# Nanobody substitutions at the interface with a BrnT family toxin

The target is a BrnT family toxin: MKILAKPIAFEWDKGNINKNLTKHNVTDKEAEEVFGNKPLKIFEDIKHSEEEQRFVAYGKTDSKRSLVIVFTLRKEKIRVISARNQSKKERREYEKQIKTNTKV

The starting nanobody is: QVQLVESGGGVVQPGRSLRLSCAASGFTSGTLRMGWYRQAPGKQRELVAYILAKSGRPRYADSVKGRFTISRDNSKNTMYLQMNSLKPEDTAVYYCARLVLGDFLYYYWGQGTQVTVSS

The predicted pose of the binder on its target:
Amino acid sequence: MKILAKPIAFEWDKGNINKNLTKHNVTDKEAEEVFGNKPLKIFEDIKHSEEEQRFVAYGKTDSKRSLVIVFTLRKEKIRVISARNQSKKERREYEKQIKTNTKV
Amino acid sequence: QVQLVESGGGVVQPGRSLRLSCAASGFTSGTLRMGWYRQAPGKQRELVAYILAKSGRPRYADSVKGRFTISRDNSKNTMYLQMNSLKPEDTAVYYCARLVLGDFLYYYWGQGTQVTVSS
């Protein structure tokens, strides 16, 4: 059986490296950490319909910093577009979504 | 115990049609995207088409727009690729794939099905 399952790698190049450090005080490493920590929530980016489909990830860094990450997939890798702190409203919604998984 | 199983490949003449199927099993929730990739001999694997799991929005590579249609049947947990007006350039092994959020973000791949378009 040849079903391969593995964690996705990241794509960093001149176009996105260190961009979120400058804009939002979020390092590239902190953005990556969100995808390696639980809980992680991911949604389709409904605002977007340009060329590439985007997704929005909510999660925490290793130091428990709550981030929201906008990303796309290129060549089966995560390409981070934007990484910033969750707003107060976003954090409340993220925490609510974590709690609603306790049915039957 | 997740599985993706492709079927429907074969040998056809140019201009003809084929329909590929991808039956999924063992997946609970968490699928974000389902799609088809292909790999021709000596070439890199390329995205052909996908459907976003929640919105159902399809997207296509430029090389197949207007000829291929991706669809799904949620009741059968099966995804399809209708391939019309096939060309020799469409010859490849076709793979179905899923992007899934479990504990982390994963890609799952089927074993592939051969499509050959030749006279």

All structures here are predicted, and every change in binding is computed from them rather than measured.

## CDR3 and CDR1 beside the target's strands

What does L101F do in the nanobody's CDR3? Predicted binding is weaker than for the starting design, which remains the parent, the best design so far and the basis for the next mutant. Leucine lies against target L40, K41 and I42, and phenylalanine meets the same residues. The larger ring finds no new partner, but the contacts do not explain why it fares worse.

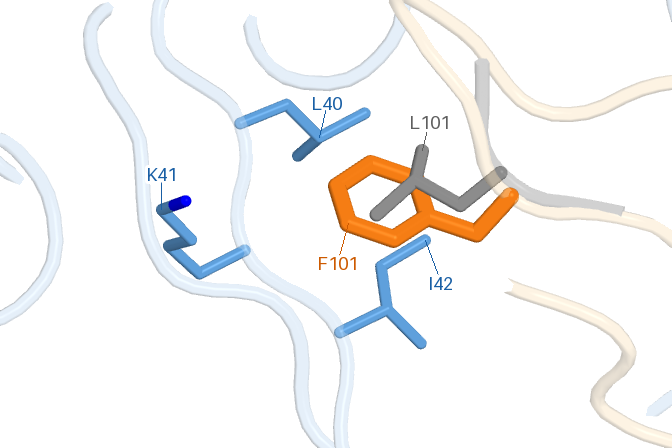
L101F beside target L40, K41 and I42, with the old side chain in gray, the new one in orange and target residues in blue. Dashes in these pictures mark polar contacts in a single prediction; a bond that most other predictions lack is treated as absent in the text.

How does L32W fare in CDR1? This mutant is a much poorer predicted binder and is set aside. Leucine makes a hydrophobic contact with target I42, whereas the tryptophan mutant cannot be placed reliably on the target. The double ring may be too bulky for this spot, though there are no dependable new contacts to show it.

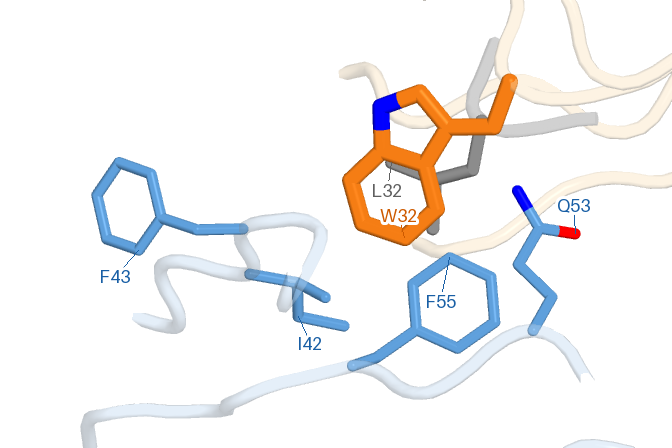
L32W with target I42, F43, Q53 and F55.

What about R33Y, one position along? The modelled interface improves, and this mutant becomes the parent. Arginine only grazes target L73, while tyrosine rests against it, plausibly because an uncharged side chain suits that hydrophobic neighbor better. Elsewhere, binder R45 gains a salt bridge with target E76, and binder L99 loses contact with target F55.

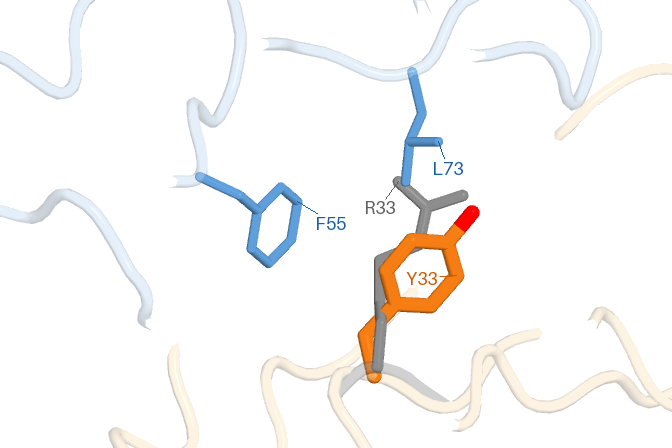
R33Y with target F55 and L73.

## CDR2 and CDR1 around target E44 and F55

What happens with L52Y in CDR2? Predicted binding is reduced, so leucine stays. In the parent it sits against target E44, Q53 and F55. Tyrosine keeps E44 and F55, trades Q53 for I46, and hydrogen bonds to the backbone of target R54.

Binder L32 also gains contact with target F55, and binder Y33 with target Q53. However, binder Y37 leaves target E76, and binder R59 loses its hydrogen bond to the backbone of target E51. Fitting in the larger ring seems to cost more than the new contacts return.

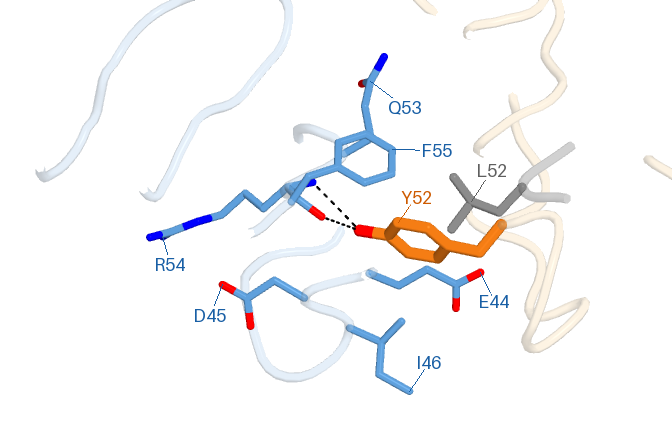
L52Y among target E44, I46, Q53, R54 and F55.

And L52G, at the same position? The modelled interface deteriorates sharply, and the parent is kept. Glycine has no side chain to reach target Q53 or F55 and only brushes E44. Taken with the tyrosine result, this suggests that the site needs filling, and that a leucine-sized group fills it well.

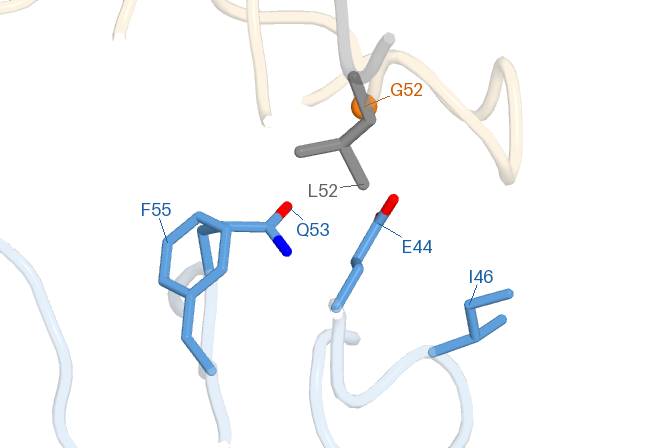
L52G with target E44, I46, Q53 and F55.

What does L32W do in the parent that carries R33Y? Predicted binding is again much weaker, and the substitution is dropped. This time tryptophan can be placed, and it reaches target F55, F71 and L73 as well as leucine's partner, I42. Meanwhile binder L52 loses target Q53, and binder K54 and S55 lose their backbone hydrogen bonds to target E44. The bulky ring appears to gain its hydrophobic contacts by unseating CDR2.

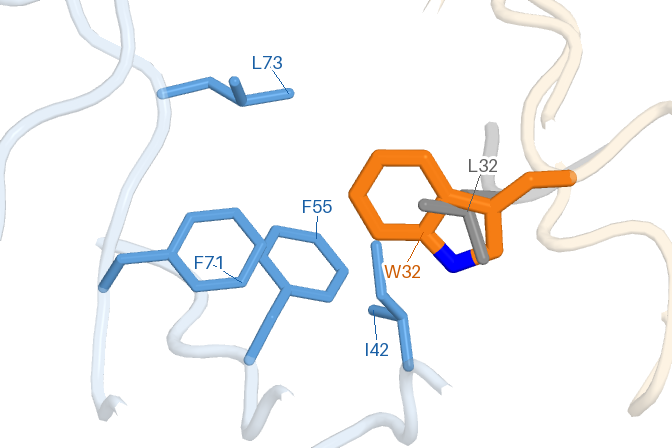
L32W with target I42, F55, F71 and L73.

How does the design respond to S55G in CDR2? It becomes a poorer predicted binder, so serine is retained. Serine hydrogen bonds to target E44 through both its backbone and its hydroxyl, while glycine makes no lasting contact. Binder K54 exchanges its backbone bond to E44 for a salt bridge, binder L99 regains target F55, and binder R59 loses its bond to target E51. The new charge pair apparently cannot replace well-aimed hydrogen bonds to the glutamate.

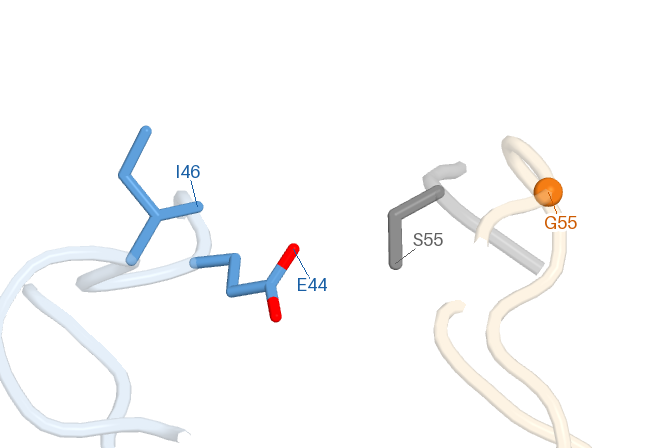
S55G beside target E44 and I46.

What comes of Y33L + A53H, spanning CDR1 and CDR2? Predicted binding is stronger, and both substitutions pass into the new parent. Where tyrosine rested on target L73, leucine only skims F55 and L73, and histidine, like alanine before it, hardly meets target E44. Binder R59 gains packing against target Q53, while binder R45 loses its salt bridge to target E76 and binder L105 loses target F71. These contacts offer no clear reason for the gain, and neither substitution can be credited alone.

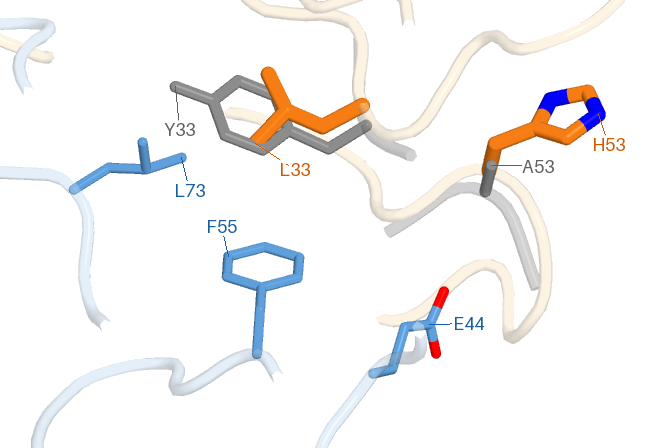
Y33L + A53H with target E44, F55 and L73.

## CDR2 position 52 and CDR3 along the target's N-terminal loop

What is the effect of L52D + Y106F? Predicted binding is greatly reduced, and neither substitution is kept. Aspartate replaces leucine's packing with a negative charge close to target E44, and the hydrogen bonds from binder K54 and S55 to that glutamate disappear. In CDR3, phenylalanine keeps tyrosine's contacts with target K6 and P7 but loses K2 and A5. Repulsion at E44 is a likely cause, although the pairing leaves each substitution's share unknown.

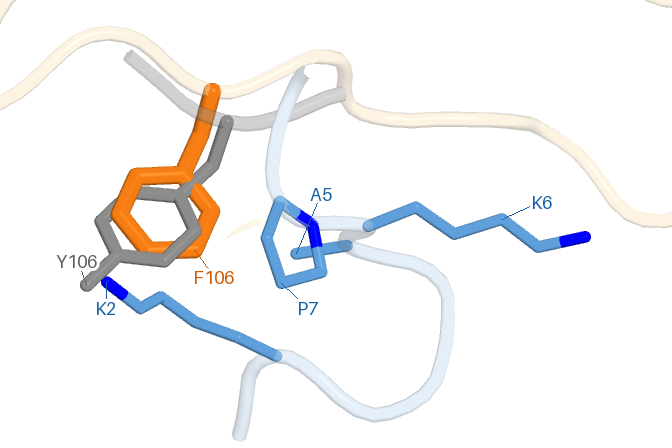
Y106F with target K2, A5, K6 and P7.

How does L52Q + Y107F compare with the parent? It is a far poorer predicted binder, so the parent stands. Glutamine hydrogen bonds to target S49 and Q53 but gives up leucine's packing against E44 and F55, and binder S55 loses its bonds to E44. At position 107, phenylalanine keeps target E76 and swaps I8 for L73. Either substitution could be responsible, but the result fits a preference for leucine at 52, even over a residue that adds hydrogen bonds.

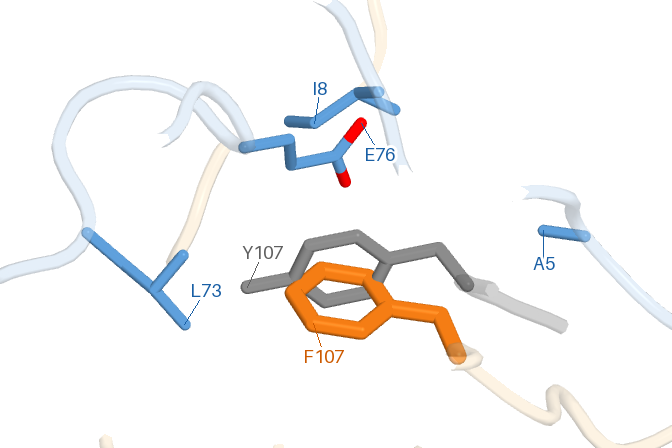
Y107F with target A5, I8, L73 and E76.

Where does Y106Q lead? Predicted binding is improved, and the mutant takes over as parent. Tyrosine spreads across target K2, A5, K6 and P7, whereas glutamine touches only A5, and binder F104 also loses target G36. The shrinking contacts do not account for the improvement. A smaller, flexible polar side chain may simply sit more easily beside this loop.

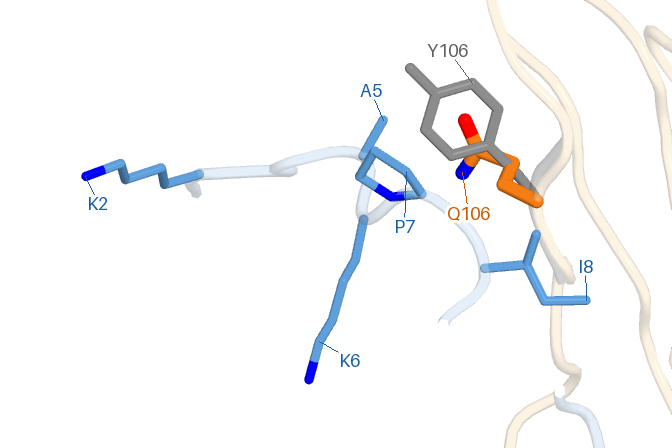
Y106Q alongside target K2, A5, K6, P7 and I8.

What follows from L105D, next door in CDR3? The modelled interface deteriorates severely, and leucine is retained. In the parent, its side chain nestles among target I8, I42 and I78, and its backbone hydrogen bonds to that of I8. The aspartate mutant has no trustworthy bound arrangement. Burying a carboxylate among isoleucines would strip it of water without supplying a partner, which probably explains the loss.

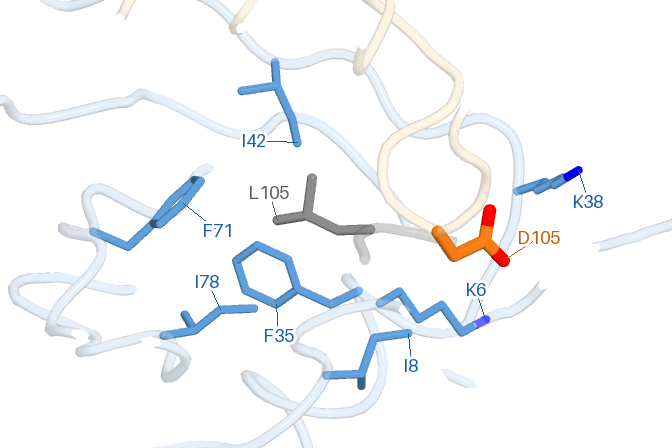
L105D with target residues including I8, F35, I42, F71 and I78.

And the opposite charge, L105K? Predicted binding is far weaker here too, leaving the parent in place. The mutant's position on the target is too uncertain to say what replaces leucine's contacts with the isoleucines. Since both charges fare badly, the likely requirement is a hydrophobic side chain, and lysine's long carbon stem does not seem to be enough.

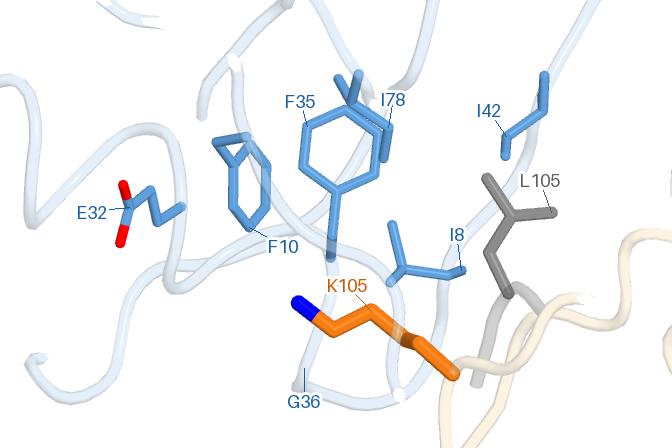
L105K with target residues including I8, F10, F35, I42 and I78.

## CDR1 and the polar side of CDR2

What does L32A + R57T bring? This is a much poorer predicted binder, and it is not carried forward. In the parent, binder L32 touches target I42 and binder R57 forms a salt bridge with target E50, but the mutant yields no reliable complex. Alanine shortens the hydrophobic side chain and threonine removes the positive charge, so either or both may matter.

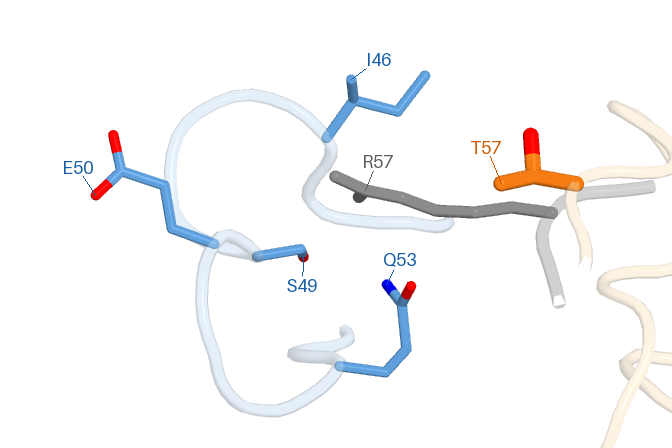
R57T with target I46, S49, E50 and Q53.

How does S55H turn out? Predicted binding is sharply reduced, and serine stays. Histidine leans on target E44 and I46 but makes none of serine's hydrogen bonds. Binder K54 also loses its backbone bond to E44, and binder R59 loses its bond to the backbone of target E50 and its packing against Q53, although binder L105 gains target F35. Together with S55G, this suggests that the position suits a small hydrogen bond donor.

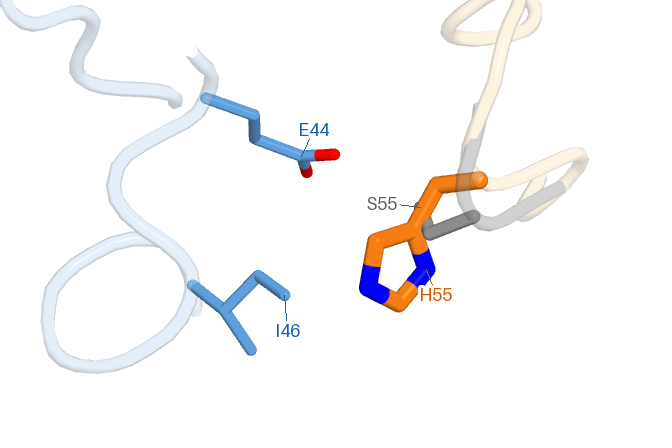
S55H beside target E44 and I46.

What does G30D do in CDR1? Predicted binding is essentially unchanged, and the parent is kept. Neither glycine nor aspartate is in sustained contact with the target, which may be why the added charge matters so little. Binder L32 picks up target F55 without evident benefit.

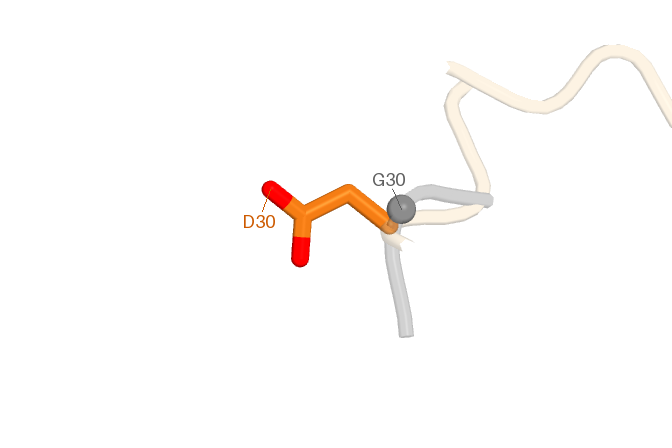
G30D, with no target residue near enough to be drawn.

## The interface as a whole

The best design carries R33L + A53H + Y106Q relative to the starting nanobody. It is a far better predicted binder than the start, and its interface is modelled with confidence.

Its sequence is: QVQLVESGGGVVQPGRSLRLSCAASGFTSGTLLMGWYRQAPGKQRELVAYILHKSGRPRYADSVKGRFTISRDNSKNTMYLQMNSLKPEDTAVYYCARLVLGDFLQYYWGQGTQVTVSS

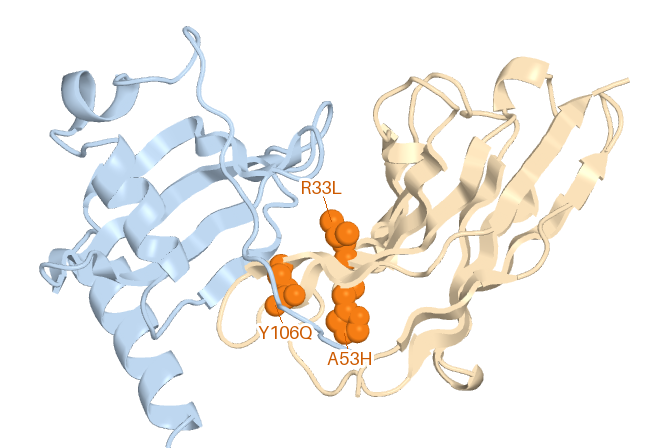
The final complex, with the target in pale blue, the binder in pale orange and the side chains of R33L + A53H + Y106Q as orange spheres.

What does this target want from a binder? The predictions favor medium-sized hydrophobic side chains against its strands: binder L32 and L101 on target I42, binder L52 on target E44, Q53 and F55, and binder L105 among target I8, I42 and I78. They also favor a small hydrogen bond donor at binder position 55, where serine joins the backbone of K54 in holding target E44.

Around this core, the best model pairs binder R57 with target E50 and binder D103 with target K38, while binder R59 hydrogen bonds to the target backbone from S49 to E51. None of these is tested alone. The predictions also prefer glutamine to tyrosine at binder position 106, and an uncharged residue at 33, with leucine doing best in combination with H53.

On the binder, the predictions argue against aromatic rings at 32, 52 and 101, glycine at 52 or 55, histidine at 55, either charge at 105, and probably an acidic or polar residue at 52. Extra contacts are no guarantee of stronger predicted binding, especially when they come at the expense of CDR2's hydrogen bonds to target E44.